User: Which surface of the target does this nanobody cover? The target is a DUF1840 domain-containing protein from Pseudomonadota.

Target: MLVRFDSKVGAFSMFEKDARTMIKLMGHSDTIPGAILGADVEKTLQTFQTSLNEVAKQETQDRSTKSDDEEAEESVSVNRRAYPMLELLKKAAKHTETVMWDFDEKLV

Starting nanobody: EVQLVESGGGLVQAGESLRLSCAASGSISDFFSMGWYRQPPGKQREGVAAIYLSGSKKYAESVKGRFAISKANAKNTVYLQMNSLRPEDTAVYYCKVRELTHDYWGQGTQVTVSS

Co-folded model of the target and the binder:
Amino acid sequence: MLVRFDSKVGAFSMFEKDARTMIKLMGHSDTIPGAILGADVEKTLQTFQTSLNEVAKQETQDRSTKSDDEEAEESVSVNRRAYPMLELLKKAAKHTETVMWDFDEKLV
Amino acid sequence: EVQLVESGGGLVQAGESLRLSCAASGSISDFFSMGWYRQPPGKQREGVAAIYLSGSKKYAESVKGRFAISKANAKNTVYLQMNSLRPEDTAVYYCKVRELTHDYWGQGTQVTVSS
């Protein structure tokens, strides 16, 4: 199922599995629906950035015990998937705008 | 806590237009999405149009180019402009508002399009 992240400054959607990963990286319980109030977005952005950095550091440390192909593929995939969320949080923080998420509308 | 009242339905000829209105008891700028669903006779309820917090709009393929959704925050109202109506657009039309914890539905307004 698709999850939509929406704010007055922009929106994007992603599959539920990836969305739950993004929500956890923001430091939020992975509940759907959910929201980050405009006043809290700057702190959430900082948490999200720190979480991405920690994922990269942990994978670098683990690489000495795992196949490089597997670890490199996973790291690039997570950072690539995170880019729309990072951009939305930056815009929302700049304008102090609430970010909300829920399963997207099903229209026929 | 949020109450929705639809209006603007009726009986029209094919090719004519109608505008549906949905008045909400709360501020519509605070909702995740607002939209319109319809239930044709003997069929399941289906999504027609949605407008999001960002102002982005989404339409069912069957109504693209004919229907337009909009909102007026100052009046707590969401609209559905329905142009070039067809008999297959005949349905009860429901307003839906999605809040974080709840979905709210109107009671519905009948739209009947005769050929």

Reply: It covers strands bearing the target's R4, D6, G34, A35 and M100 to D102, plus loops holding K8, P33 and D104 to V108. Numbering is sequential along each chain, rather than an antibody scheme. All structures and binding outcomes here are computed, not measured. Each mutant is compared with the template, the best design so far.

User: How do Y to P at position 52 and L to R at 53 affect the binder?

Reply: It probably underperforms the template by far. In CDR2, Y52 lay against the target's R4, D6 and E105 and hydrogen-bonded to D104, while L53's backbone bonded to D6. The mutant has no reliable placement; proline may distort this loop.

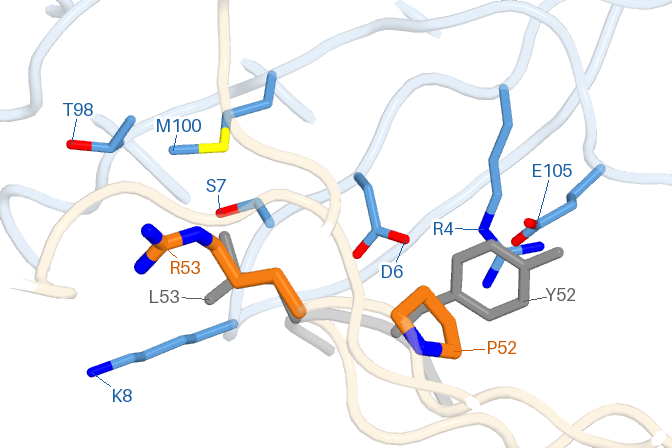
Replacements at 52 and 53 near target R4, D6 and K8, with old side chains gray, new ones orange and target residues blue. The close-ups each come from a single predicted structure, whose polar contacts are dashed; the text goes by what most predictions agree on, which may be fewer bonds.

User: Are D to N at position 30 and S to G at 54 worth it?

Reply: Probably not; binding is predicted to fall sharply. The binder's D30 only grazed target M100, but S54 hydrogen-bonded to target D6 through both backbone and side chain. No dependable pose emerges, and the missing hydroxyl is the likelier cause.

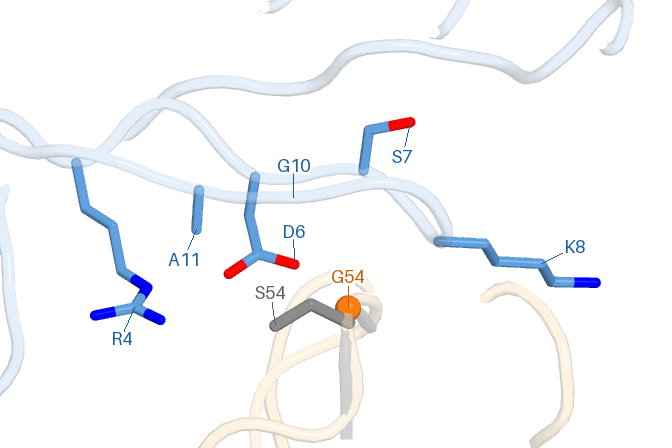
S to G at 54, laid onto the earlier pose, near target D6, S7 and K8.

User: How does the mutant with R to K at position 98 and L to I at 100 compare?

Reply: It matches the template closely in predicted affinity. In CDR3, lysine preserves arginine's salt bridges with target D102 and E105. Isoleucine still covers target G34, A35 and M100, losing P33. Similar chemistry seems to do similar work.

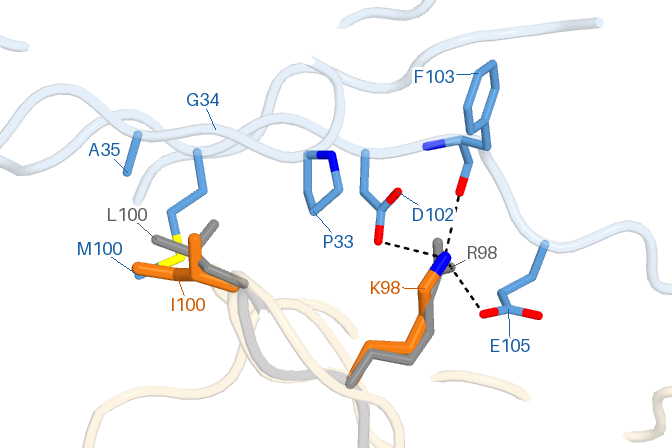
Replacements at 98 and 100 beside target G34, M100, D102 and E105.

User: Would skipping L to Q at position 53, R to K at 98 and L to V at 100 mean missing a better binder?

Reply: Yes, it is predicted to bind better, and becomes the template. Q53 keeps the backbone bond to target D6, K98 bridges only to target D102, and V100 covers target G34, A35 and M100. The binder's F32 now reaches D6, but several contacts disappear, so the gain has no clear explanation.

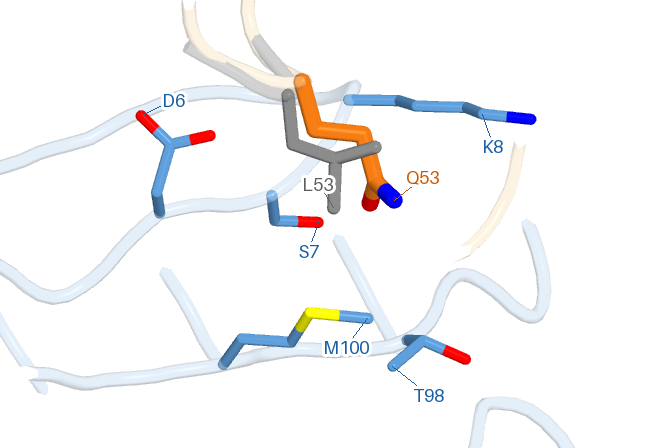
L to Q at 53 near target D6, S7 and K8.

User: Are Y to P at position 52, S to T at 56 and K to I at 98 likely to harm binding?

Reply: Yes, severe harm is predicted. Y52 rested on target R4 and D6, S56 hydrogen-bonded to R4, and K98 paired with target D102. The mutant cannot be placed reliably. Proline is again a suspect, and isoleucine cannot form a salt bridge.

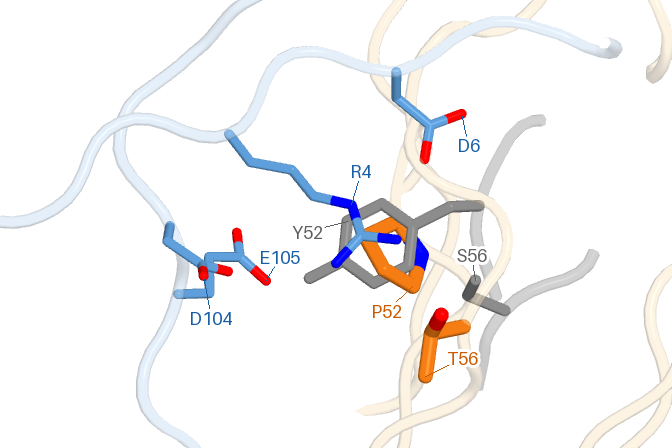
Replacements at 52 and 56, laid onto the earlier pose, near target R4 and D6.

User: With A to L at position 50 and D to T at 103, should we expect improvement?

Reply: Yes, a large improvement is expected, making this the template. Alanine in CDR2 scarcely reached target E105 and L107; leucine nestles against both, plausibly filling a gap. Binder position 103 has no lasting contact either way, though removing a negative charge may help against this acidic surface.

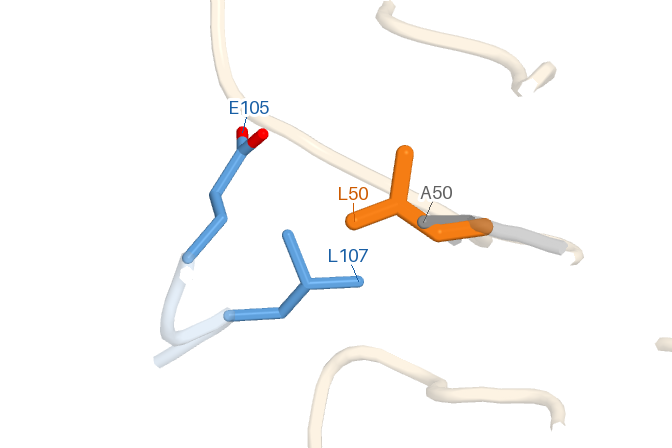
A to L at 50 beside target E105 and L107.

User: What do D to G at position 30 and H to K at 102 do?

Reply: The mutant probably matches the template, which stays. Binder position 30 just brushes target M100 before and after, and position 102 has no persistent contact, so little appears to be at stake.

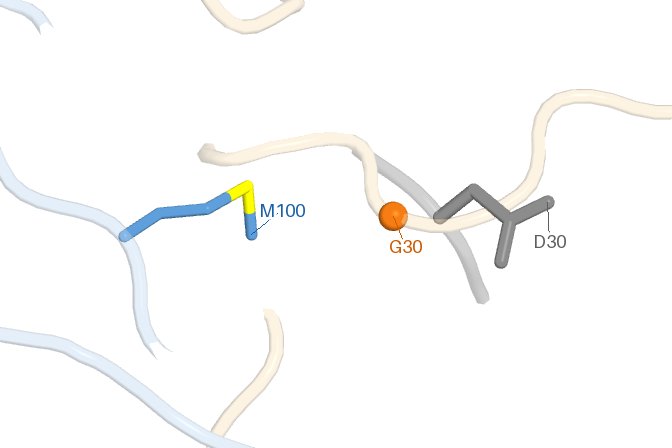
D to G at 30 near target M100.

User: Is it worth trying F to M at position 32 with S to G at 54?

Reply: Probably not; a steep drop in binding is predicted. Methionine in CDR1 touches the same target residues as phenylalanine: R4, D6 and M100 to D102. Glycine loses serine's hydrogen bonds to D6, and Q53's backbone bond there gives way to a side-chain one. A weakened hold on D6 is the likely problem.

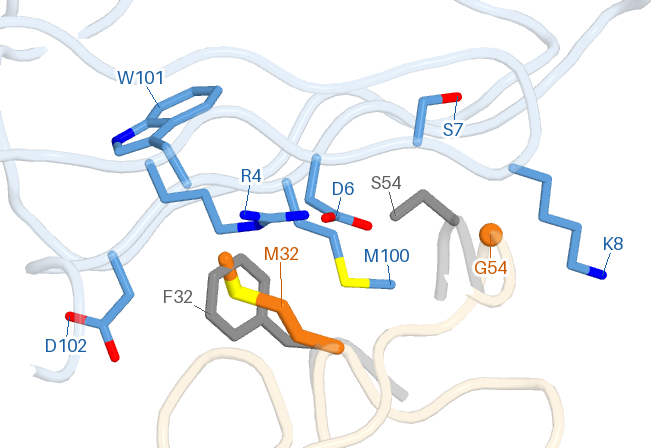
Replacements at 32 and 54 near target R4, D6 and M100.

User: Where do F to L at position 31 and Y to E at 52 leave affinity?

Reply: Far short of the template, by prediction. Binder position 31 remains marginal. Glutamate gains a salt bridge with target R4 but sits close to the like-charged D6, and the binder's F32 loses R4. Repulsion and the missing ring may outweigh the new pair.

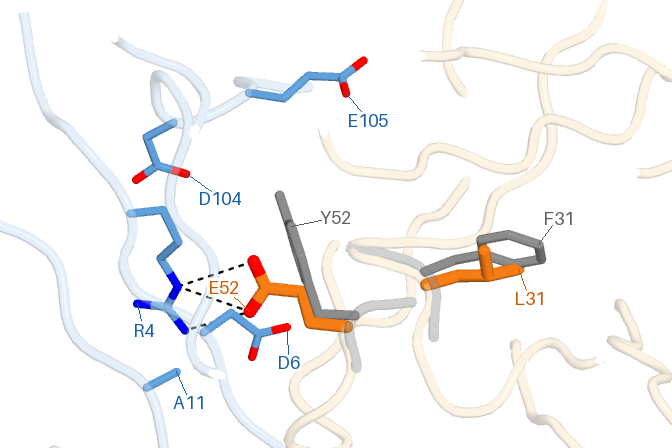
Replacements at 52 and 31, with target R4, D6 and D104.

User: If I drop D to G at position 30 with Q to W at 53, do I miss a better binder?

Reply: No, predicted binding declines greatly. Tryptophan leans on target K8, T98 and M100 but loses glutamine's hydrogen bonds to D6, while the binder's V100 leaves target G34 and A35. Since G30 was tolerated earlier, the bulky ring probably displaces the binder.

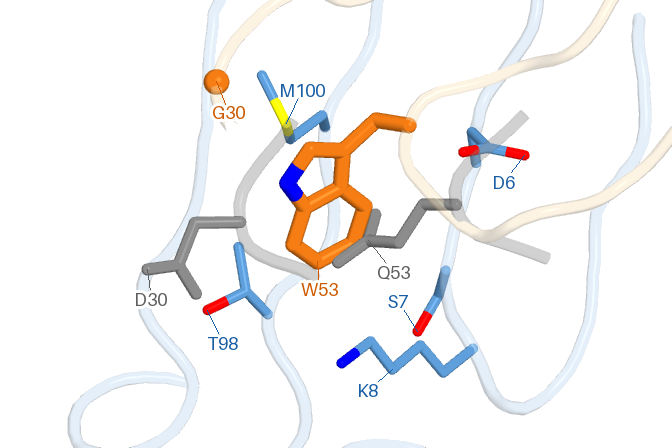
Replacements at 53 and 30 near target D6, K8 and M100.

User: Would F to I at position 32, S to T at 56 and V to Q at 100 hurt?

Reply: Yes, they likely hurt badly. I32 keeps target M100 and D102 but loses R4, D6 and W101. T56 still bonds to R4. The binder's Q100 loses target M100, and a polar amide may suit that greasy patch poorly. No single replacement can be blamed.

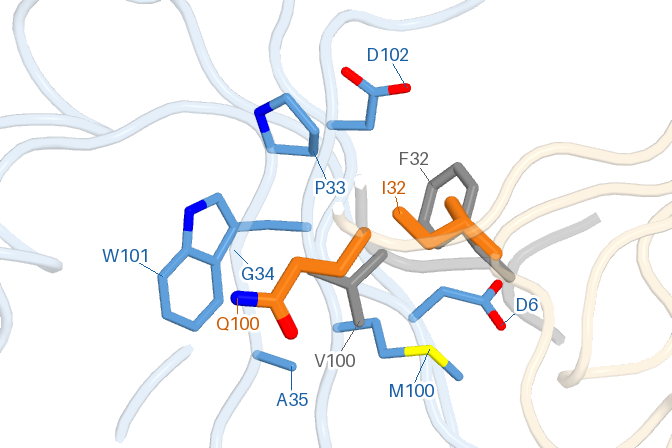
Replacements at 32 and 100 near target G34, A35 and M100.

User: Should F to V at position 31, F to Y at 32 and S to T at 54 improve things?

Reply: No, expect a large decline. V31 stays peripheral, and Y32 adds a hydrogen bond to the backbone of target R4. T54 touches target K8 and G10 instead of bonding to D6, and the binder's S56 releases R4. Threonine has a hydroxyl, but its extra methyl may not fit serine's spot.

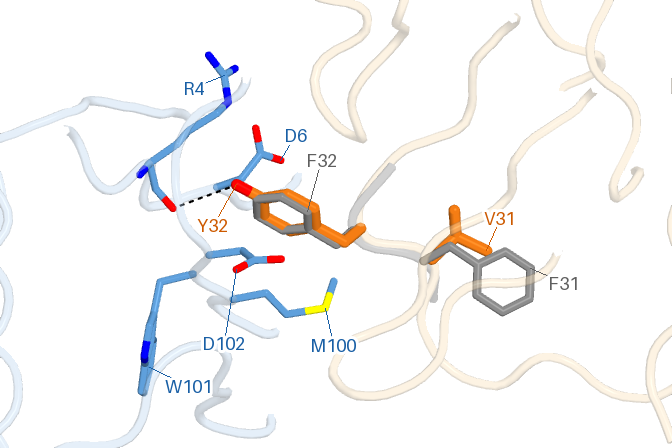
Replacements at 32 and 31 near target R4, M100 and W101.

User: How do Y to T at position 52 and S to R at 56 fare?

Reply: They probably underperform the template. Threonine touches target R4 but no longer D6, and Q53 loses its backbone bond to D6. R56 gives up serine's bond to R4 and finds no stable partner, perhaps because the two arginines repel.

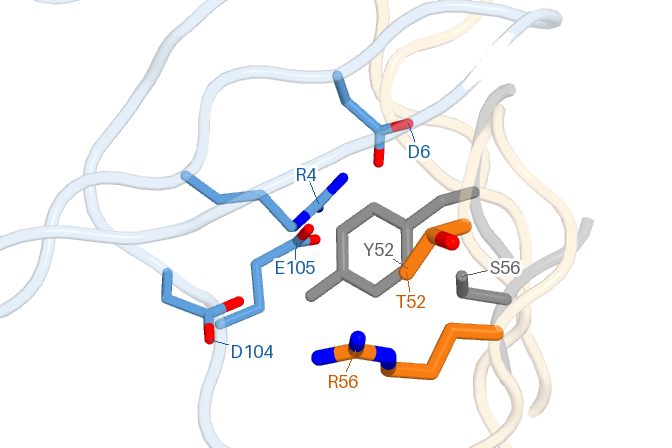
Replacements at 52 and 56 near target R4 and D6.

User: Are D to M at position 30, L to Y at 50 and K to N at 96 worthwhile?

Reply: Probably not; predicted binding falls a long way. M30 gains contact with target L37, T98 and M100. Y50 adds a hydrogen bond to target E105, though the binder's K58 loses target L107. N96 forfeits lysine's salt bridge with E105, plausibly the costliest change.

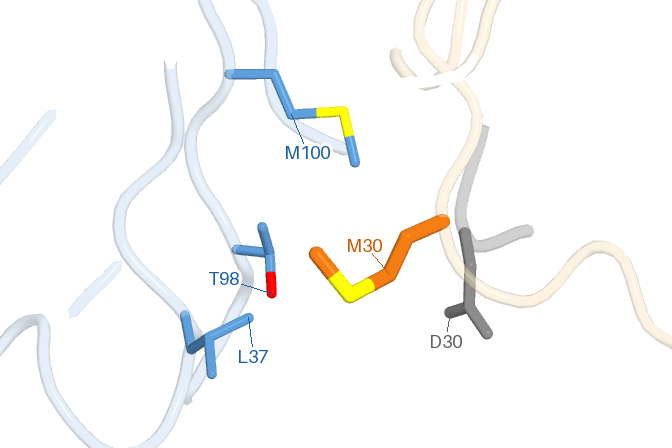
D to M at 30 beside target L37, T98 and M100.

User: How do D to Y at position 30 and Y to R at 52 compare with the template?

Reply: They are predicted to fall far short. Y30 reaches target L37, T98 and M100. R52 forms a salt bridge with target D104 but lies near the positive R4. With R4 and D6 side by side, either charge at binder position 52 seems to meet repulsion.

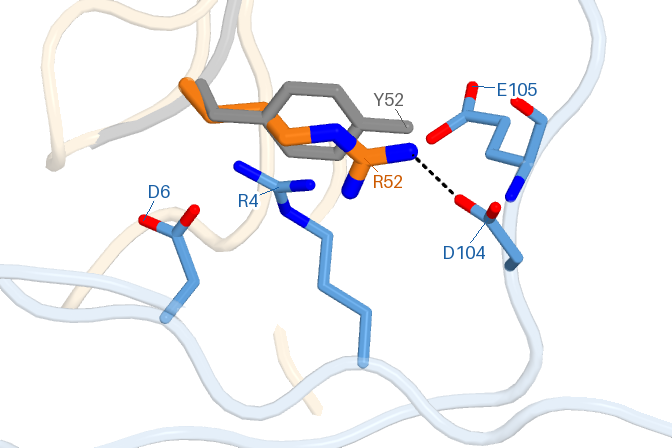
Y to R at 52 near target R4, D6 and D104.

User: Would leaving out F to I at position 32 with K to R at 96 cost me a better binder?

Reply: Yes, keep it; binding is predicted to improve, so it becomes the template. I32 trades target R4, D6 and W101 for P33, retaining M100 and D102. R96 preserves the E105 salt bridge, and the binder's S54 gains a backbone bond with target S7. Neither replacement can take sole credit, but I32's earlier poor showing may reflect its companions.

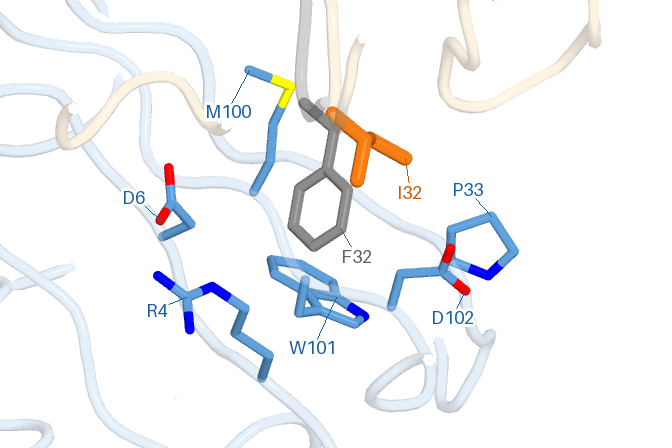
F to I at 32 near target P33, M100 and D102.

User: Which design is best overall, and what does this target want?

Reply: That last mutant, predicted to bind far better than the start, with a confidently modelled interface. It carries I32, L50, Q53, R96, K98, V100 and T103.

Final nanobody: EVQLVESGGGLVQAGESLRLSCAASGSISDFISMGWYRQPPGKQREGVALIYQSGSKKYAESVKGRFAISKANAKNTVYLQMNSLRPEDTAVYYCRVKEVTHTYWGQGTQVTVSS

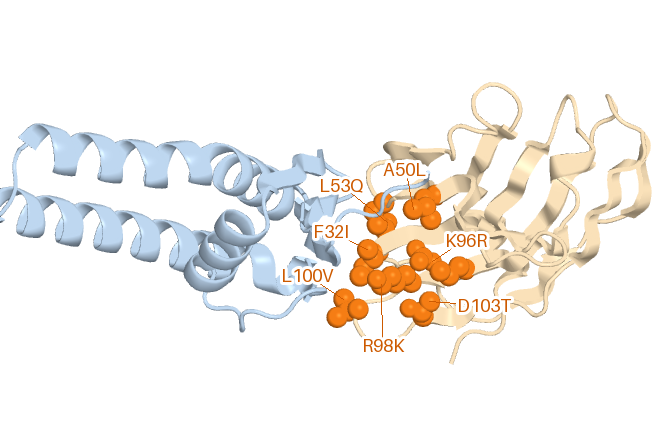
The whole final complex, target pale blue and binder pale orange, with side chains that differ from the start as orange spheres.

The predictions favor a CDR2 fitted closely to target R4 and D6: a neutral tyrosine at binder position 52, a glutamine at 53 whose backbone reaches D6, and small hydrogen-bonding serines at 54 and 56. They favor positive side chains at 58, 96 and 98, facing target D104, E105 and D102 respectively, with the binder's Y37 also bonding to E105. Aliphatic residues suit the rest: leucine at 50 against target E105 and L107, isoleucine at 32 against P33 and M100, and valine at 100 against G34.

They disfavor mutants with proline, threonine or a charge at 52, tryptophan at 53, a replaced serine at 54 or 56, glutamine at 100, or no positive charge at 96 or 98. Because replacements always come in groups, each single-position preference remains an inference.